Side-chain swaps in a nanobody against PqqD

A tyrosine on a β-strand marks this site on PqqD, the bacterial coenzyme PQQ synthesis protein D. Beside the strand lies a helical surface of mixed hydrophobic and charged residues.

Target sequence: MQTTFSEALHSNRNRLIRRTKDAISTELDGETVILNIDTGIYSGLDQVGTTIWNTLAEPATFFNLKERIMADYEVSEQRCSDDLCAFLDELLKNRLITLDDGETA

Starting nanobody: QVQLQESGGGLVQAGGSLRLSCAASGNIESYGSMGWYRQAPGKEREFVAAIYGKHMTAYADSVKGRFTISRDNAKNTVYLQMNSLKPEDTAVYYCASLDNDYWGQGTQVTVSS

Computed backbone of the complex, before any changes:
Amino acid sequence: MQTTFSEALHSNRNRLIRRTKDAISTELDGETVILNIDTGIYSGLDQVGTTIWNTLAEPATFFNLKERIMADYEVSEQRCSDDLCAFLDELLKNRLITLDDGETA
Amino acid sequence: QVQLQESGGGLVQAGGSLRLSCAASGNIESYGSMGWYRQAPGKEREFVAAIYGKHMTAYADSVKGRFTISRDNAKNTVYLQMNSLKPEDTAVYYCASLDNDYWGQGTQVTVSS
């Protein structure tokens, strides 16, 4: 089970999450296409993923993202936390976000 | 354990279409991450497309706009719809479970000019 973002979150819950400099994106009809210009890979996000991505137009904490999702969607806090963590792990693996330095890897 | 079986490959003319299927069996999770890779003769295996969990897909530059990955969770099957096929798409296509690093045996796609 790969939980790299979960491990970082346990070390410092106030770390800022931000888009990478390599990611450029466009939105159409509530969905997003992101190109990582370093890897050449295109990623598509549905409406929920787009909400999260739009919130990251400025750096945000995990708490900020969770609050934004729960304002727009009917979901329990625990389910939101689990789904958000899994989604952020995928963004991190695809080099679309980074976490601010709080610890050196 | 997860077993993956690809199907839908074959011979097609350039500009044509094929749909690949990857049926998964065994202990599989809904909304798991699944992908397609391909390997042409004399080349390294390369990424084609992936579906990551509930909210994200990804595509290599060479196939973006022509290929579409999708999933039917009721059938435990992932699809790759391949349109506007080019001779350069000729390869063995492999389905993979990205969470568990399981791979299918591959299906041949040959695009003639």
């Amino acid at each position: 089970m790969q939980t790299t973002f979960s491990e970082a979150l346990h070390s410092n819950r106030n770390r800022l999450i931000r888009r990478t400099k390599d990611a450029i994106s466009t939105e159409l009809d509530g969905e997003t296409v992101i190109l990582n210009i370093d890897t050449g890979i295109y990623s598509g996000l549905d409406q929920v993923g787009t909400t999260i991505w739009n919130t990251l137009a400025e750096p945000a904490t995990f708490f900020n993202l969770k609050e934004r999702i729960m304002a727009d969607y009917e979901v329990s806090e625990q389910r939101c936390s689990d789904d958000l963590c899994a989604f952020l792990d995928e963004l991190l693996k695809n080099r679309l976000i980074t976490l601010d330095d709080g610890e050196t890897a | 354990q997860v077993q993956l079986q690809e199907s839908g490959g074959g011979l097609v003319q350039a500009g044509g279409s094929l749909r690949l299927s990857c049926a998964a069996s065994g202990n599989i999770e809904s909304y798991g991450s699944m992908g397609w890779y391909r390997q042409a003769p004399g080349k390294e295996r390369e990424f084609v497309a992936a579906i990551y969990g509930k909210h994200m897909t990804a595509y290599a530059d060479s196939v973006k706009g022509r290929f579409t990955i999708s999933r039917d969770n009721a059938k435990n099957t992932v699809y790759l719809q391949m349109n506007s096929l080019k001779p350069e798409d000729t390869a063995v296509y492999y389905c993979a479970s990205l969470d568990n690093d399981y791979w299918g045996q591959g299906t041949q796609v040959t695009v003639s000019s």

All structures and binding outcomes here were computed, and none was measured. Numbering is sequential along each chain and follows no antibody scheme.

In the starting model, the binder's CDR2 made backbone hydrogen bonds to target Y42, G44 and D46, while its side chains reached the helix bearing D83, F87, E90 and N94.

Trial 1. The first swaps were S33->R + T57->H + Y59->G. Binder S33 had hydrogen-bonded to target E90, while T57 and Y59 had paired with the backbone of target G44 and Y42. The combination was predicted to be strongly deleterious. No reliable pose emerged, possibly because strand pairing was disturbed, though no single swap could be blamed.

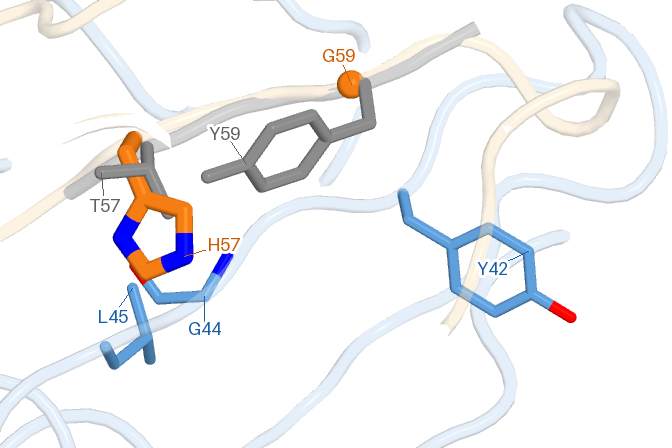
T57->H + Y59->G near target Y42, G44 and L45, with old side chains gray, new ones orange and target residues blue. These views use one predicted model apiece and draw its polar contacts as dashes; a bond that most other predictions lack is treated as absent in the text.

Trial 2. T57->V replaced a hydroxyl with a methyl group on the residue paired with target G44. This was predicted to be beneficial and was carried forward. Valine kept the backbone bond and packed against G44, while binder M56 gained contact with target L91. A more hydrophobic side chain with the same β-branched shape probably fitted the strand well.

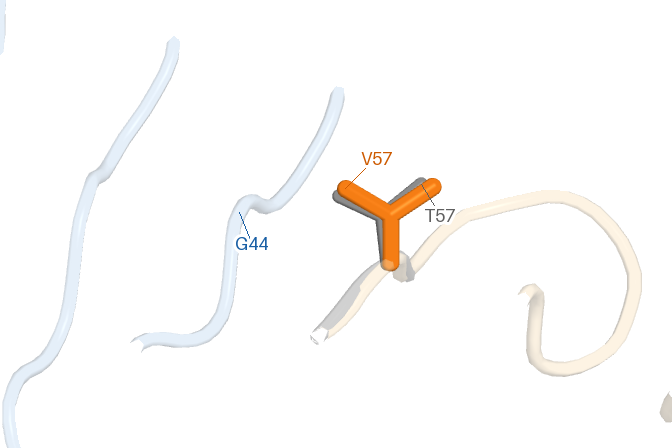
T57->V beside target G44.

Trial 3. S33->Y + H55->M + V57->Y altered the partners of target E90 and G44, along with binder H55, which had hydrogen-bonded to target D46 and touched V48 and F87. The predicted effect was strongly deleterious. The binder could not be placed with confidence, perhaps because the tyrosines crowded the interface or the histidine's hydrogen bond was missed.

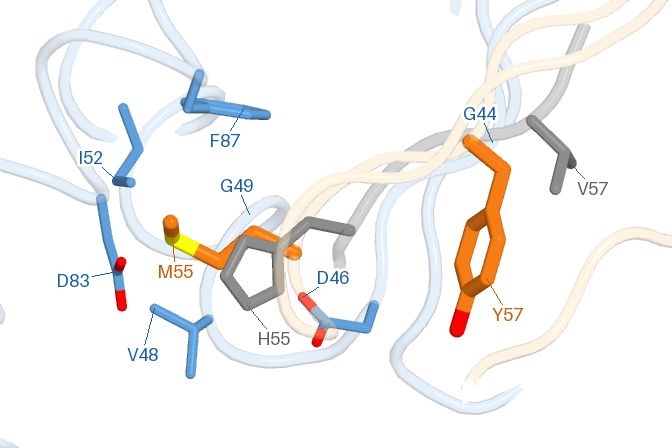
H55->M + V57->Y near target G44, D46, V48 and F87.

Trial 4. V57->G removed the side chain lying against target G44. Alone, this swap was predicted to be strongly deleterious, leaving no dependable pose. Glycine can still form backbone hydrogen bonds, so the likely cost was flexibility in a segment that needed to stay extended.

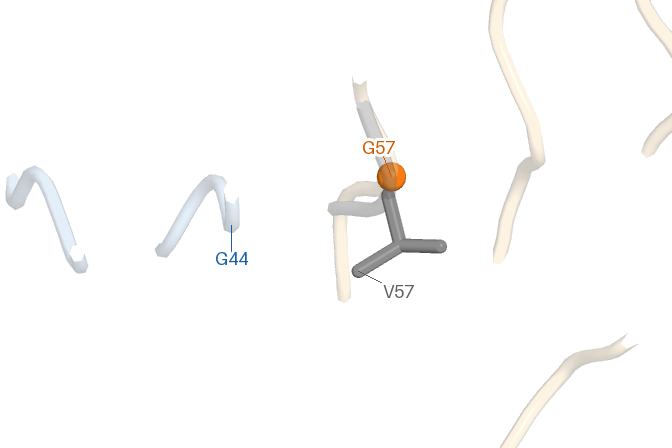
V57->G beside target G44.

Trial 5. H55->K + V57->L + Y59->L changed the residues paired with target D46, G44 and Y42. Relative to the best design so far, the set was predicted to be strongly deleterious. No convincing complex formed in the model, suggesting that backbone pairing depended on the side chains supporting it.

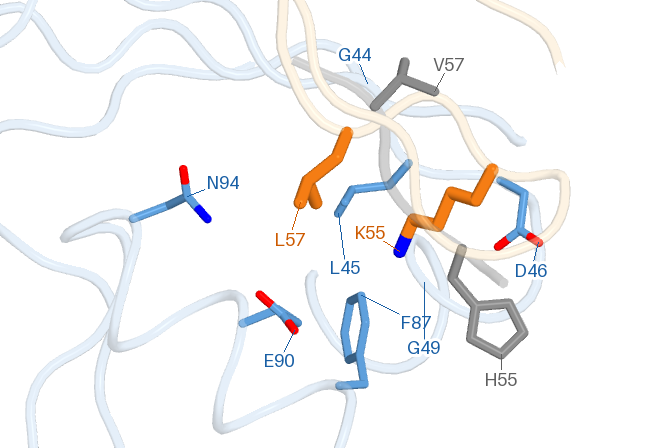
H55->K + V57->L, laid onto the earlier design's pose, near target G44, D46 and F87.

Trial 6. In A58->S + Y59->W, the alanine had only grazed target I41, Y42 and S43, and the tyrosine had paired with the Y42 backbone. The pair was predicted to be beneficial, and both joined V57 in the best design so far. Tryptophan kept the backbone bond and spread over target V33, Y42, S43 and G44. Binder framework residues D61 and K64 gained hydrogen bonds to target Y42, although binder Y52 lost its packing on target N94. Serine made only glancing contacts, so the larger ring was the likelier contributor, but it was not tested alone.

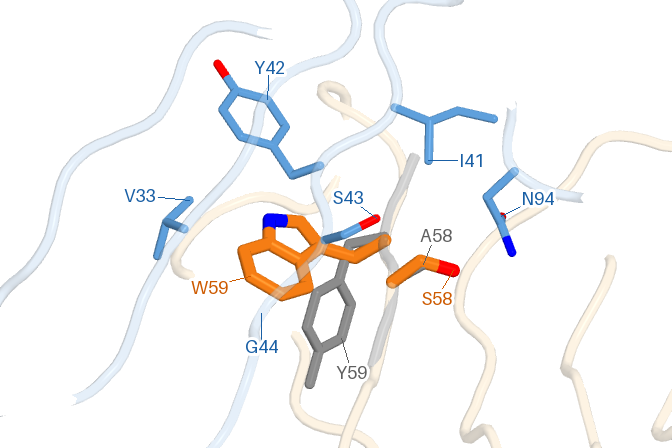
A58->S + Y59->W among target V33, I41, Y42, S43 and G44.

Trial 7. Next came Y52->L + H55->F + S58->K. Binder Y52 had touched target E90 and hydrogen-bonded to N94, H55 had engaged D46, V48 and F87, and S58 had brushed the strand. The result was predicted to be deleterious. Leucine still touched target E90, and lysine reached I41 and N94. Phenylalanine added target D83 but lost the side-chain bond to D46, while binder M56 left target S43 and E90. Those losses may have outweighed the gains.

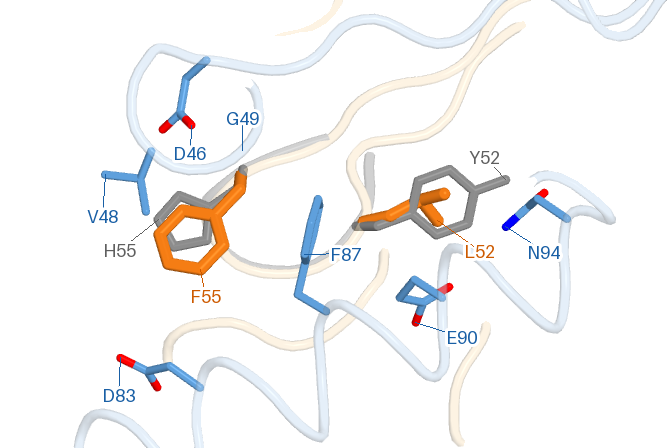
Y52->L + H55->F near target D46, F87, E90 and N94.

Trial 8. Y52->E + M56->R introduced charges where tyrosine had met target E90 and N94 and methionine had nestled among S43, L45, E90 and L91. The prediction was strongly deleterious. Glutamate scarcely reached the helix, plausibly repelled by target E90. Arginine hydrogen-bonded to target S43 but lost E90 and L91, suggesting a poor match for this partly hydrophobic pocket.

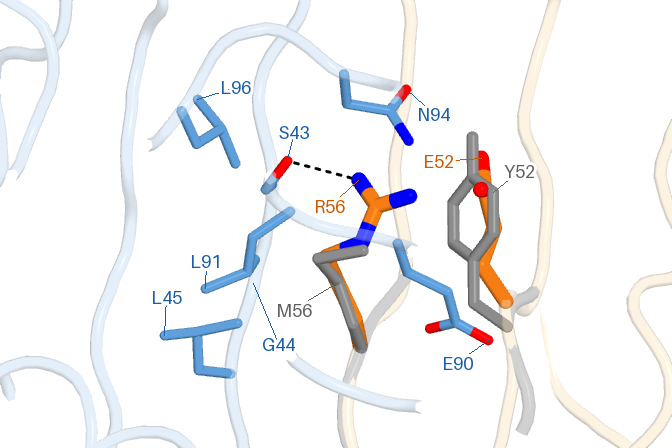
Y52->E + M56->R near target S43, L45, E90 and L91.

Trial 9. Y52->W + V57->T + S58->T changed the tyrosine at target E90 and N94, the valine at G44 and the serine skimming the strand. Together they were predicted to be beneficial, and all were kept. Tryptophan lay across target E90, K93 and N94, binder T58 packed against target S43, and binder D99 no longer sat near the like charge of target E90. Position 57, back to its original threonine, kept its backbone bond but gave up packing, a loss the other swaps probably more than repaid.

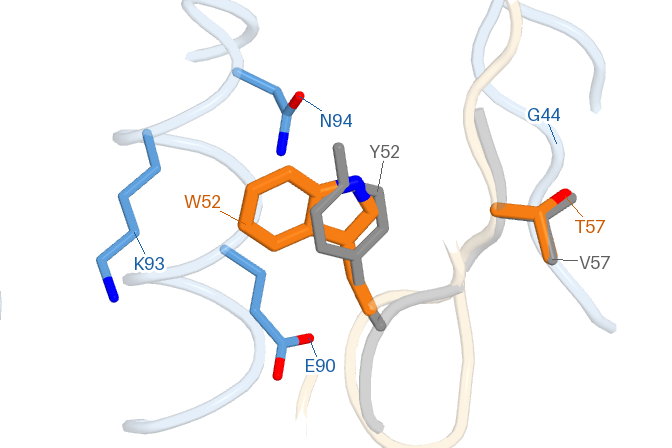
Y52->W + V57->T with target G44, E90, K93 and N94.

Trial 10. K54->L + M56->Q replaced a lysine salt-bridged to target D83, though close to R79, and the methionine against L45 and L91. These swaps were predicted to be strongly deleterious. Leucine found no lasting contact. Glutamine bonded to the backbone of target D46, while binder H55 lost its own backbone bond there and W52 shifted along the helix. The new amide may have competed with the existing pairing.

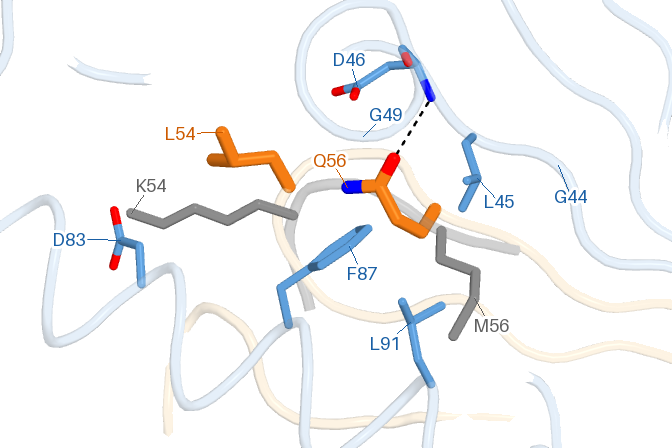
K54->L + M56->Q near target L45, D46, D83 and F87.

Trial 11. M56->T + T58->V exchanged the pocket methionine and the threonine resting on target S43. A strongly deleterious effect was predicted, with no trustworthy pose. Threonine may have been too short to span the pocket, although the valine's share could not be separated.

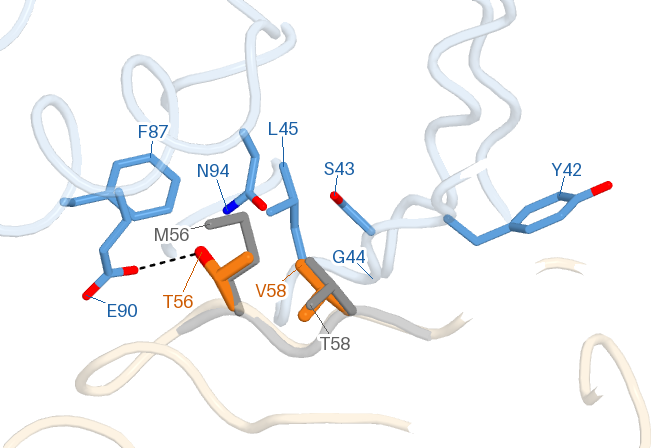
M56->T + T58->V near target S43, L45 and E90.

Trial 12. K54->E + H55->L + D99->Y changed the partners of target D83 and D46, plus a CDR3 aspartate that had grazed K93. This trial was predicted to be deleterious. Tyrosine packed against target K93, and leucine preserved the histidine's packing and backbone bond. However, the salt bridge and the side-chain bond to target D46 disappeared, and glutamate probably suited these acidic neighbours poorly.

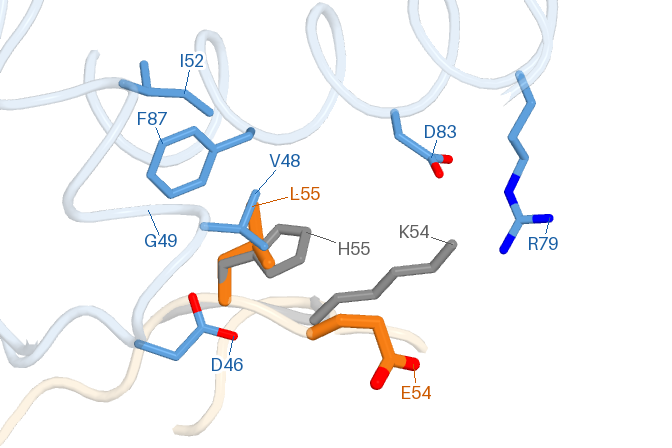
K54->E + H55->L near target D46, V48, R79 and D83.

Trial 13. T58->F put an aromatic ring where threonine had touched target S43. The swap was predicted to be strongly deleterious. The ring reached target E90 and N94 as well, but binder W52 lost target N94 and binder M56 lost target S43. It apparently gained its contacts by displacing its neighbours.

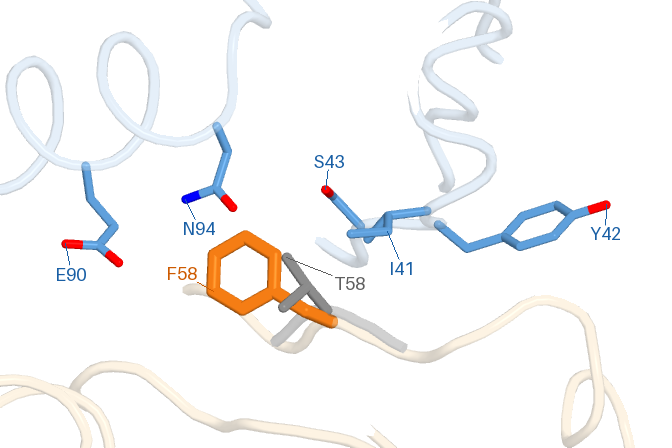
T58->F among target S43, E90 and N94.

Trial 14. S33->N + D99->G altered CDR1 and CDR3 residues that now only brushed target E90 and K93. The pair was predicted to be neutral and was not kept. Asparagine remained marginal and glycine made no steady contact, consistent with both positions being peripheral.

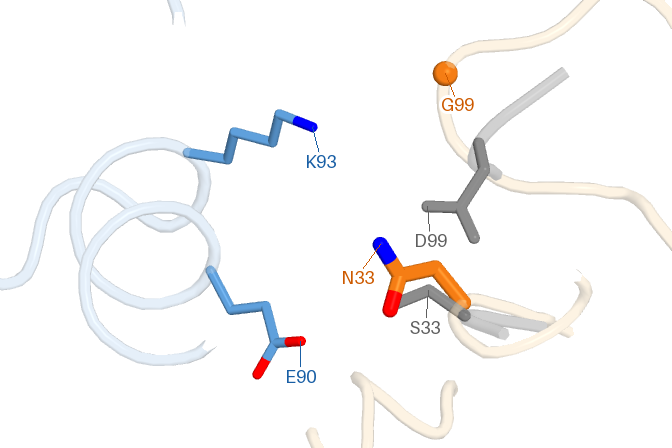
S33->N + D99->G near target E90 and K93.

Trial 15. W52->Q + G53->H + T58->L replaced the tryptophan on the target helix, a glycine grazing E90 and the threonine on S43. Their predicted effect was strongly deleterious. Glutamine retained only target E90, histidine hardly reached D83, and leucine extended to N94 as binder M56 lost target S43. Reduced helix coverage and crowding at position 58 were both plausible causes.

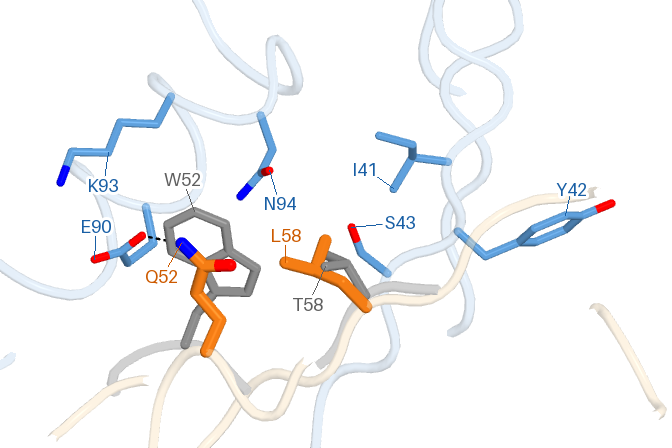
W52->Q + T58->L near target S43, E90, K93 and N94.

Trial 16. S33->D placed a negative charge where serine had lightly touched target E90. It was predicted to be neutral, so serine stayed. Aspartate formed a salt bridge with target K93 but also approached E90, and attraction and repulsion may have cancelled.

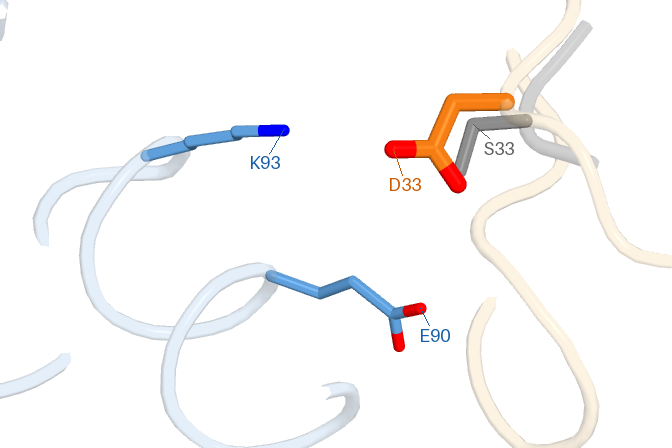
S33->D near target E90 and K93.

Trial 17. W52->H + H55->T + N100->D changed the tryptophan on target E90, K93 and N94, the histidine at D46, V48 and F87, and a CDR3 residue without a steady partner. The combination was predicted to be deleterious. The new histidine hydrogen-bonded to target E90 but lost K93 and N94, while threonine lost V48 and the side-chain bond to D46. The smaller residues probably covered too little surface.

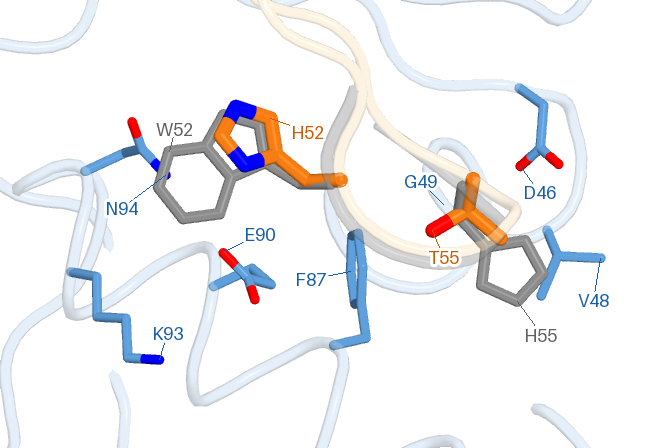
W52->H + H55->T near target D46, V48, E90 and K93.

Trial 18. M56->F + D99->Y substituted rings for the pocket methionine and the aspartate near target K93. The swaps were predicted to be strongly deleterious. Phenylalanine kept the methionine's partners and added target F87 and N94, while tyrosine touched target Q2 and K93. These contacts did not explain the result, though a rigid ring may have fitted less comfortably than flexible methionine.

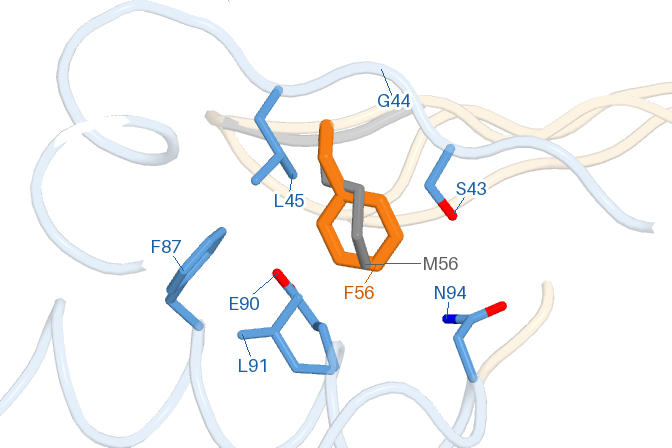
M56->F among target S43, L45, F87, E90 and L91.

The best design overall came from trial 9 and carried Y52->W + A58->T + Y59->W relative to the start. Together, these swaps were predicted to be strongly beneficial, with a confidently modelled interface.

Final nanobody: QVQLQESGGGLVQAGGSLRLSCAASGNIESYGSMGWYRQAPGKEREFVAAIWGKHMTTWADSVKGRFTISRDNAKNTVYLQMNSLKPEDTAVYYCASLDNDYWGQGTQVTVSS

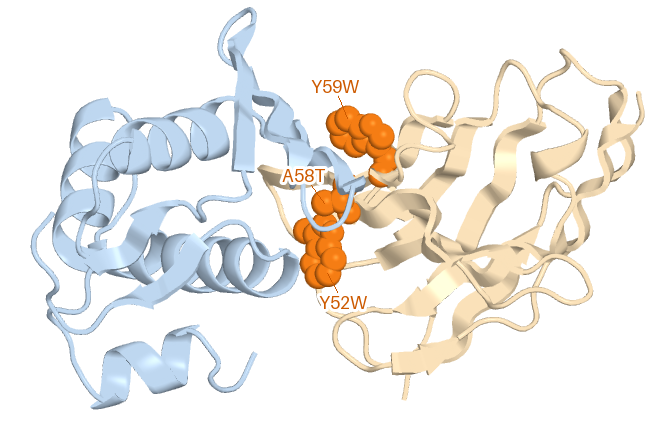
The final complex, with the target pale blue, the binder pale orange and side chains that differ from the start as orange spheres.

Against this target, the predictions favored a CDR2 whose positions 55, 57 and 59 paired with the backbone of target D46, G44 and Y42, with β-branched valine or threonine at 57 and a compact residue such as threonine at 58. They favored tryptophan at binder position 52 to cover the helix and at 59 to cover the strand. Between these, the preferred designs kept lysine at 54 for target D83, histidine at 55 for target D46, and flexible, hydrophobic methionine at 56 for target L45 and L91, although none of these was swapped alone. Binder F47, D61 and K64 supported the interface at target I41 and Y42, whereas positions 33 and 99 offered no evident gain. The clearest things to avoid were glycine at 57 and bulk at 58, and every combination that shrank position 52 or replaced residue 54, 55 or 56 was also predicted to be deleterious.